# Mutating a nanobody against FliJ

FliJ is a small helical protein of the bacterial flagellar export apparatus.

Target sequence: MKSQFSKIAKIRKQKRDSIERDLMKSQNKEKMLRHKITALYEEIGGLLTPREGTVSILSLIAEQKRILNRDKKRVEEELTLVQKNTMMLQSAYQKAHIEYEKIHYLEEQELQAIIAKLKKEEQLALDEISTQLFANQMQKKVSQ

The site lay on helices in two stretches of FliJ. One ran from Lys15 to Leu33 and included Asp22, Lys25 and Lys29. The other ran from Glu78 to Lys95 and included the nonpolar Leu81, Val82, Met88, Leu89 and Ala92.

The binder was a 112-residue nanobody, numbered here sequentially along its chain.

Starting design: EVQLVESGGGLVQAGGSLRLSCVASGITISDDHMAWYRQPPGNERDWVATIGNRWTFYADSVKGRFTVSRDNAKNTLYLQMNSLEPEDTATYYCWDADDLIWGQGTLVTVSS

Predicted structure:
Amino acid sequence: MKSQFSKIAKIRKQKRDSIERDLMKSQNKEKMLRHKITALYEEIGGLLTPREGTVSILSLIAEQKRILNRDKKRVEEELTLVQKNTMMLQSAYQKAHIEYEKIHYLEEQELQAIIAKLKKEEQLALDEISTQLFANQMQKKVSQ
Amino acid sequence: EVQLVESGGGLVQAGGSLRLSCVASGITISDDHMAWYRQPPGNERDWVATIGNRWTFYADSVKGRFTVSRDNAKNTLYLQMNSLEPEDTATYYCWDADDLIWGQGTLVTVSS
């Protein structure tokens, strides 16, 4: 038996779960960006200035360091954005979770009321059957 | 090859409306977590609105006036901006949070 609460609960659960999936993706992007920043830091530190070289070689090393530092700064700025996105998703998830829990509670109370009513109807039916069997047994004895 | 291209910006009077479009190529955005950001002149980039698979979320400053949506058949994200104010003047950027891709921006100017 479906109720109006069950349809609403399904929609709210789907919304909450969609936000949770996006939250997990955002957290994974943070992890990826942190690893990238660490890798860039190590790559920059690994560039050696030769003791001897032409202006062309020194210029290439300097240009490579400049490019890597610019890329590292860009990734750091992106990490800040993704961190803010994760905080927004955490807020959106909490709101969606509360809305789902409110309707789920009503759904559960409705189900328990139905079960209690069905259990009461079953007991009354069993009592009626027992009464009829006893009455039939007494009738049999009288007509013998 | 992978691009987000914004369009629909322009000059509009206060109280007016505009619809911004963000067309994706090289990726499919139908299930992606997408957002709009804006950068007012001389200021930092601010979050405007986000859309996920079954949800939207808005900055308080635009709630009730702006609506984010998408058309999966056209691989396009939209921002409907109503009741525009001079404070909405900014370059608007489309962002794909799943692929970490930005568009190049479209300028919106709201005159008083």

All structures and outcomes below were computed, and none was checked by experiment. Each variant was made from the running best and compared with it.

## F57Y

The nanobody's Phe57, in CDR2, rested against FliJ's Met88, Ala92 and Lys95. Changing it to tyrosine was strongly disfavored by the calculation, and no reliable binding mode emerged. Tyrosine adds only a hydroxyl, so this largely nonpolar patch may have had neither room nor a partner for one.

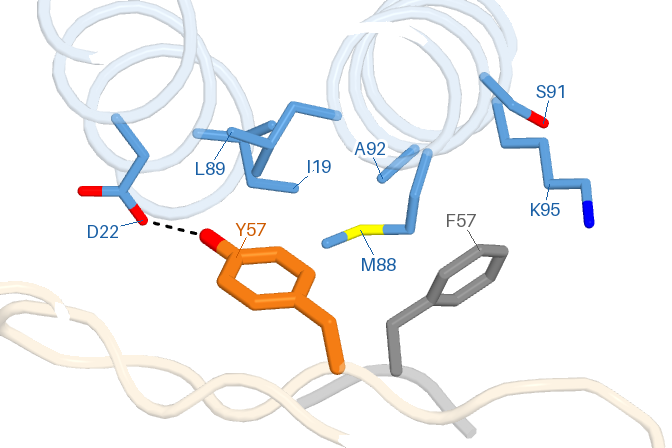
F57Y near FliJ's Met88, Ala92 and Lys95, with the old side chain gray, the new one orange and target residues blue. In every panel, a dashed line is a polar contact in that particular model; the text counts only contacts that most of the models share.

## W55H

Trp55 in CDR2 lay across the target's Lys15, Ser18, Ile19, Asp22 and Leu89, and hydrogen-bonded to Asp22. The calculation heavily disfavored histidine here, leaving the nanobody's placement uncertain. Histidine can also donate a hydrogen bond, but its smaller ring probably could not bridge both stretches of the site.

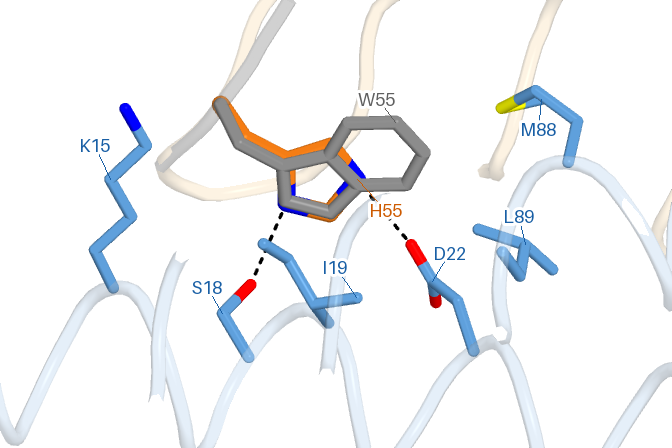
W55H with FliJ's Lys15, Ser18, Ile19, Asp22 and Leu89.

## L100R

In CDR3, Leu100 leaned on FliJ's Lys29. Arginine in its place was sharply disfavored, and the complex could not be modelled with confidence. A positive charge beside that lysine is a plausible cause.

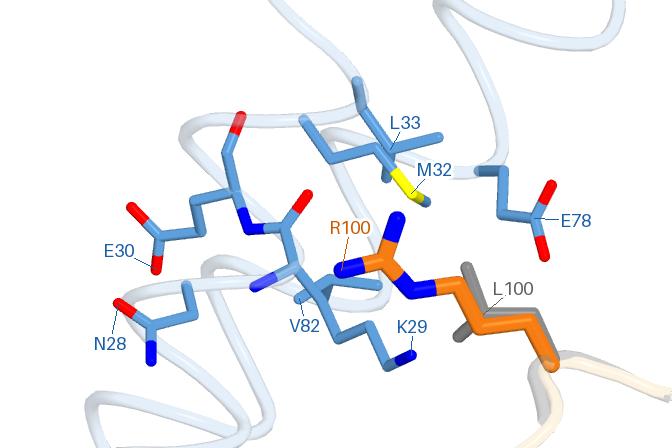
L100R laid onto the earlier design's pose, near FliJ's Lys29, Leu33 and Glu78.

## L100I

The same leucine, with its contact to the target's Lys29, was next changed to isoleucine. This too was strongly disfavored by the calculation, with no dependable pose. The two residues match in size and are both nonpolar, which suggests that the position of the side-chain branch mattered.

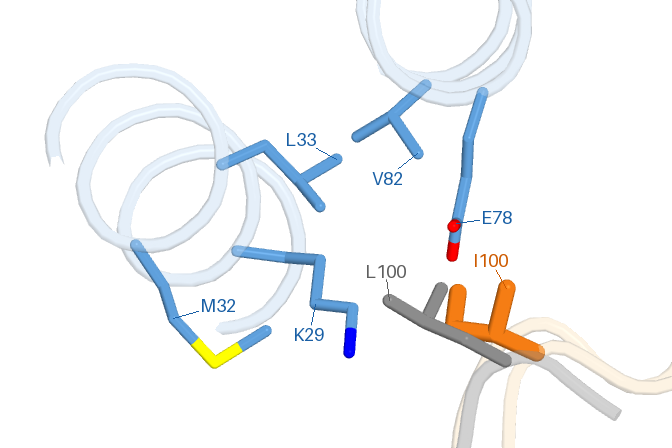
L100I beside FliJ's Lys29, Leu33 and Val82.

## L100Y

Tyrosine then replaced Leu100 next to FliJ's Lys29. The calculation disfavored it by a wide margin and found no convincing arrangement of the chains. A long, rigid ring may have fitted poorly in the space leucine occupied.

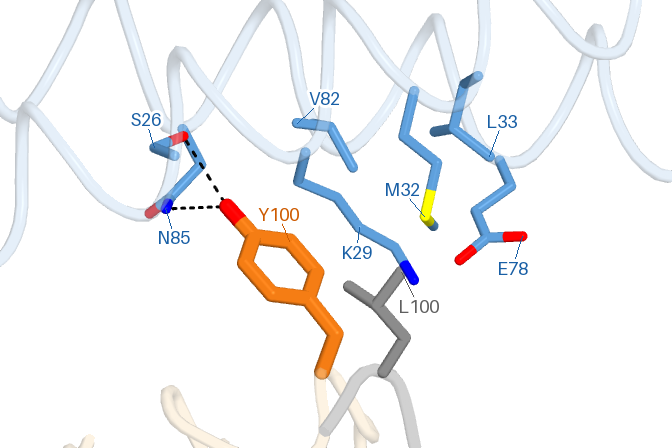
L100Y with FliJ's Lys29, Leu33, Glu78 and Val82.

## R54G

Arg54 in CDR2 only grazed the target's Gln14, Lys15 and Ser18. Glycine was favored by the calculation, and this variant became the running best. Gly54 kept just a faint contact with Lys15. Arginine had apparently contributed little, and removing it may have relieved crowding or repulsion, or let the loop bend more easily.

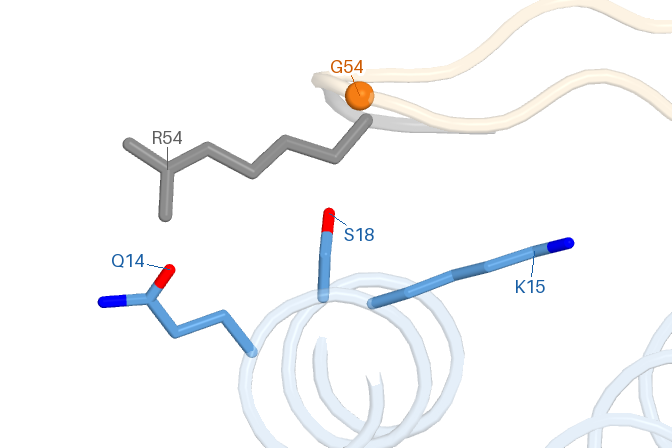
R54G near FliJ's Gln14, Lys15 and Ser18.

## F57P

With R54G carried forward, Phe57 sat against FliJ's Met88, Ser91 and Ala92. Proline at this position was heavily disfavored.

Pro57 made no consistent contact with the target, and its neighbors rearranged. The nanobody's Asn53 gained hydrogen bonds to Asp22, Trp55 traded its packing against Lys15 and Asp22 for Ala92, and Thr50 lost Met88. Together with F57Y, this suggests that the patch suited a plain aromatic ring, though proline may also have distorted the backbone.

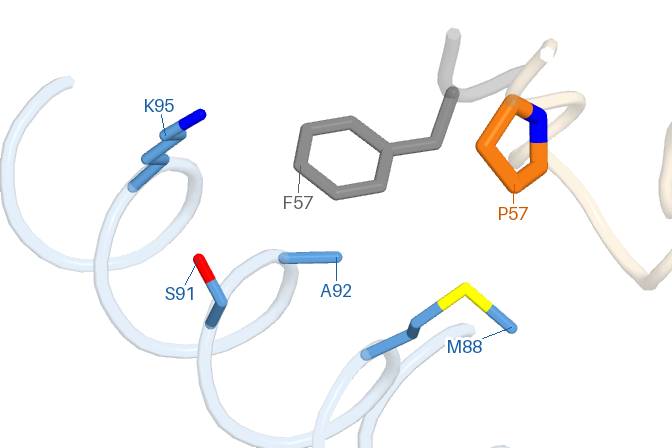
F57P with FliJ's Met88, Ser91, Ala92 and Lys95.

## T50I

Thr50 in CDR2 touched the target's Met88. With isoleucine there, the calculation showed no real preference, so threonine stayed. Ile50 still met Met88, while the nanobody's Leu100 lost a contact with FliJ's Glu78. Both threonine and isoleucine branch at the beta carbon and offer methionine some nonpolar surface, so the hydroxyl was probably dispensable.

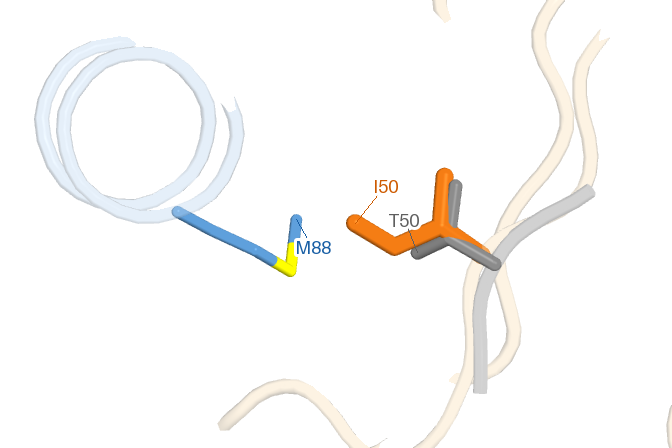
T50I beside FliJ's Met88.

## T50D

Aspartate was the next substitute for Thr50, opposite FliJ's Met88. It was disfavored by the calculation. Asp50 no longer packed against the methionine and merely brushed Asn85. A carboxylate is costly to strip of water and likely made a poor neighbor for Met88.

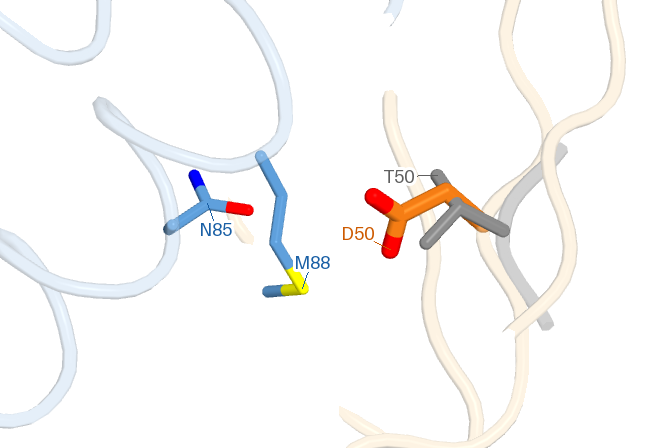
T50D near FliJ's Asn85 and Met88.

## G52D

Gly52 in CDR2 made only glancing contact with the target's Asp22. The calculation strongly disfavored aspartate here and yielded no trustworthy pose. The mutation probably brought negative charges together, and any side chain might have crowded this spot.

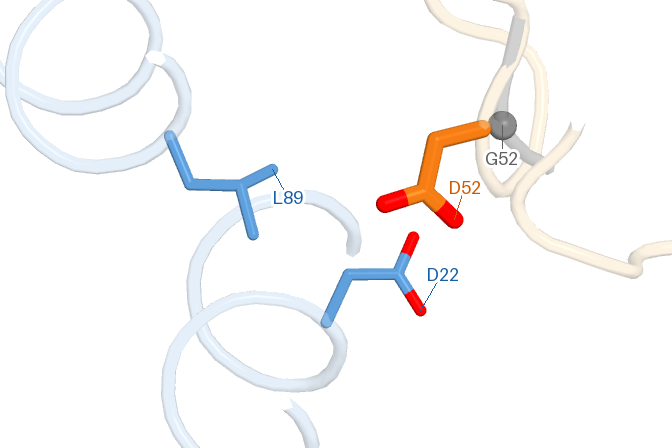
G52D laid onto the earlier design's pose, with FliJ's Asp22 and Leu89.

## L100R with Gly54 in place

In the running best, Leu100 touched FliJ's Glu78 as well as Lys29, and arginine was tried again. Once more it was sharply disfavored, with the binding mode unresolved. Glu78 might have offered a salt bridge, but that apparently could not make up for a long, charged side chain near Lys29.

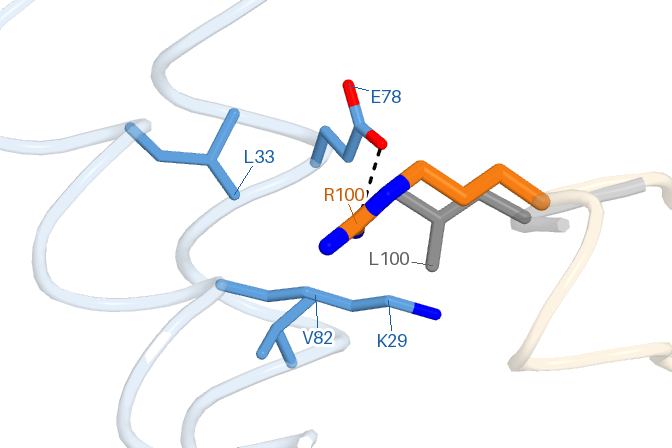
L100R among FliJ's Lys29, Leu33, Glu78 and Val82.

## L100Y with Gly54 in place

Tyrosine was also revisited at Leu100, between the target's Lys29 and Glu78. The calculation disfavored it, though this time a pose was obtained. Tyr100 kept Lys29 but not Glu78. The nanobody's Asp98 also lost its backbone hydrogen bond to Lys29, and Trp55 stopped packing against Asp22. The bulkier ring may have nudged the whole binder out of position.

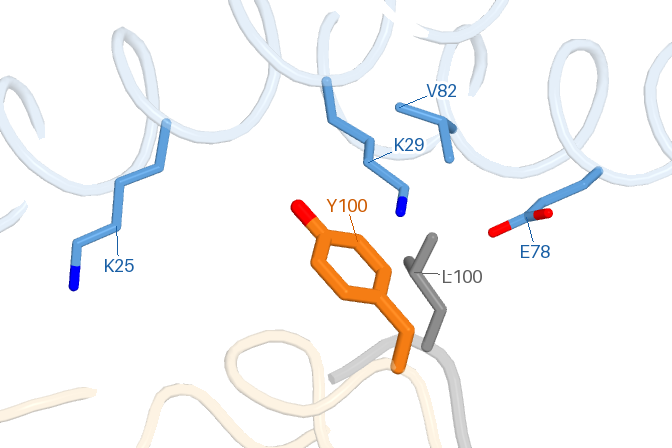
L100Y near FliJ's Lys25, Lys29, Glu78 and Val82.

## G54W

Gly54, which only skimmed FliJ's Lys15, was changed to tryptophan. The variant was disfavored by the calculation, even though Trp54 settled against Ser18. The contacts do not explain this result, but the loop may have needed glycine's backbone freedom.

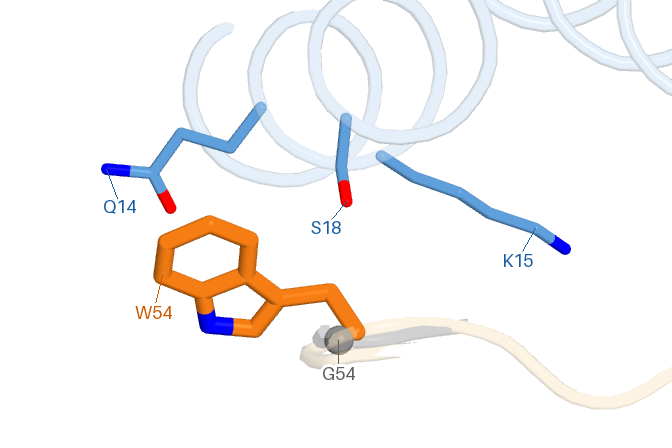
G54W with FliJ's Gln14, Lys15 and Ser18.

## D98P

Asp98 in CDR3 formed a salt bridge with the target's Lys25 and a backbone hydrogen bond to Lys29, while sitting near the like-charged Asp22. Proline was heavily disfavored, and the nanobody found no well-defined position. Losing the salt bridge and constraining the loop probably outweighed any relief from repulsion.

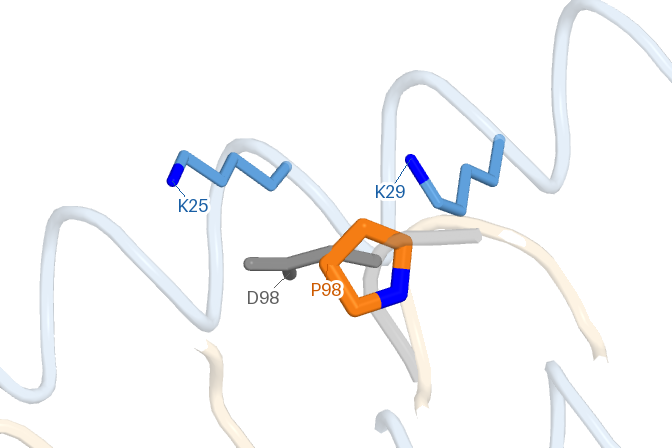
D98P laid onto the earlier design's pose, beside FliJ's Lys25 and Lys29.

## G54E

Glutamate replaced Gly54 and its slight contact with FliJ's Lys15. The calculation disfavored the change. Glu54 touched Gln14, Lys15 and Ser18 only lightly and formed no salt bridge. Since glycine outdid positive, negative and aromatic residues here, small size or flexibility seems a better explanation than charge.

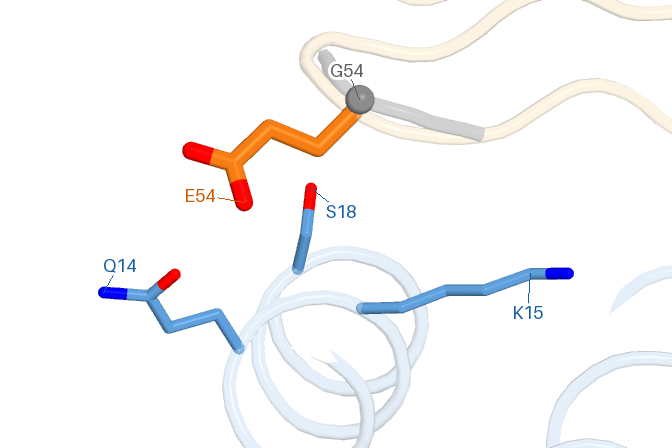
G54E near FliJ's Gln14, Lys15 and Ser18.

## H33P

His33 in CDR1 rested on the target's Asp22 and Leu89. Proline was favored by the calculation and joined R54G in the running best.

Pro33 kept the contact with Asp22 and gave up Leu89. Meanwhile the nanobody's Leu100 reached FliJ's Val82, and Asp98 was no longer close to Asp22. The compact ring may have let the binder settle with better CDR3 packing and less charge repulsion.

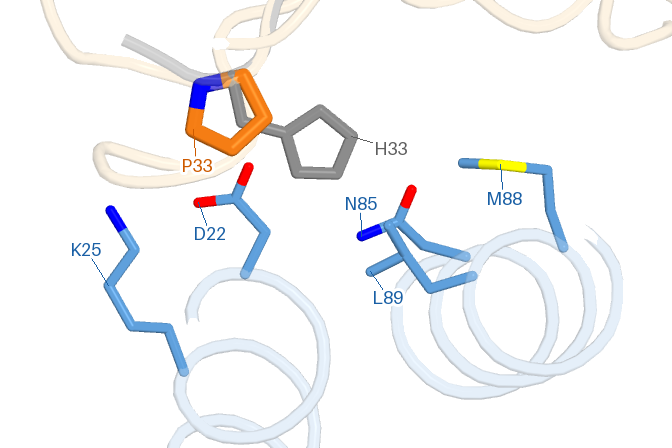
H33P with FliJ's Asp22, Lys25, Asn85, Met88 and Leu89.

## The resulting design

The best design overall carried R54G and H33P. The calculation strongly favored it over the start, although its predicted interface was only moderately confident.

Final sequence: EVQLVESGGGLVQAGGSLRLSCVASGITISDDPMAWYRQPPGNERDWVATIGNGWTFYADSVKGRFTVSRDNAKNTLYLQMNSLEPEDTATYYCWDADDLIWGQGTLVTVSS

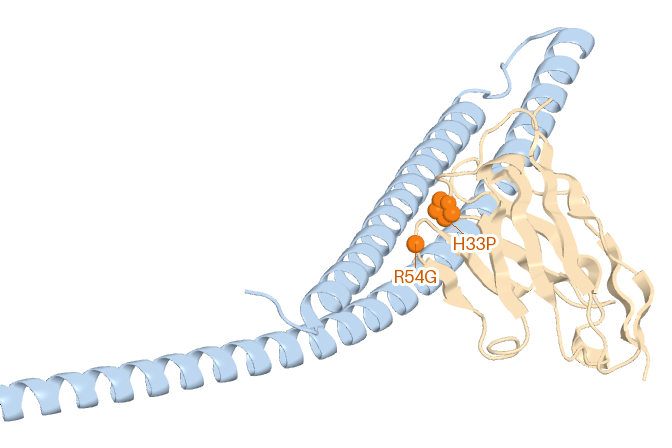
The final complex, with FliJ pale blue, the nanobody pale orange and the side chains that differ from the start as orange spheres.

## What FliJ wants from a binder

The predictions favor aromatic anchors in CDR2: Trp55 spanning FliJ's Lys15, Ser18, Ile19, Asp22 and Leu89, and Phe57 covering Met88, Ser91, Ala92 and Lys95. In CDR3 they favor Asp98 paired with the target's Lys25, and leucine specifically at position 100, against Lys29, Leu33 and Val82.

Around these anchors, the calculation preferred glycine at 52 and 54, proline over histidine at 33, and an uncharged threonine or isoleucine at 50. In the final model, the nanobody's Trp47 also met Met88, while Tyr37, Trp95 and Trp102 gathered around Leu81, but none of these was varied.

The predictions argue against aspartate at 50 or 52, arginine at 100, large side chains at 54, and proline at 57 or 98. Even conservative swaps at the anchors, such as F57Y and L100I, were strongly disfavored. The predicted gains came from smaller side chains at positions next to the anchors.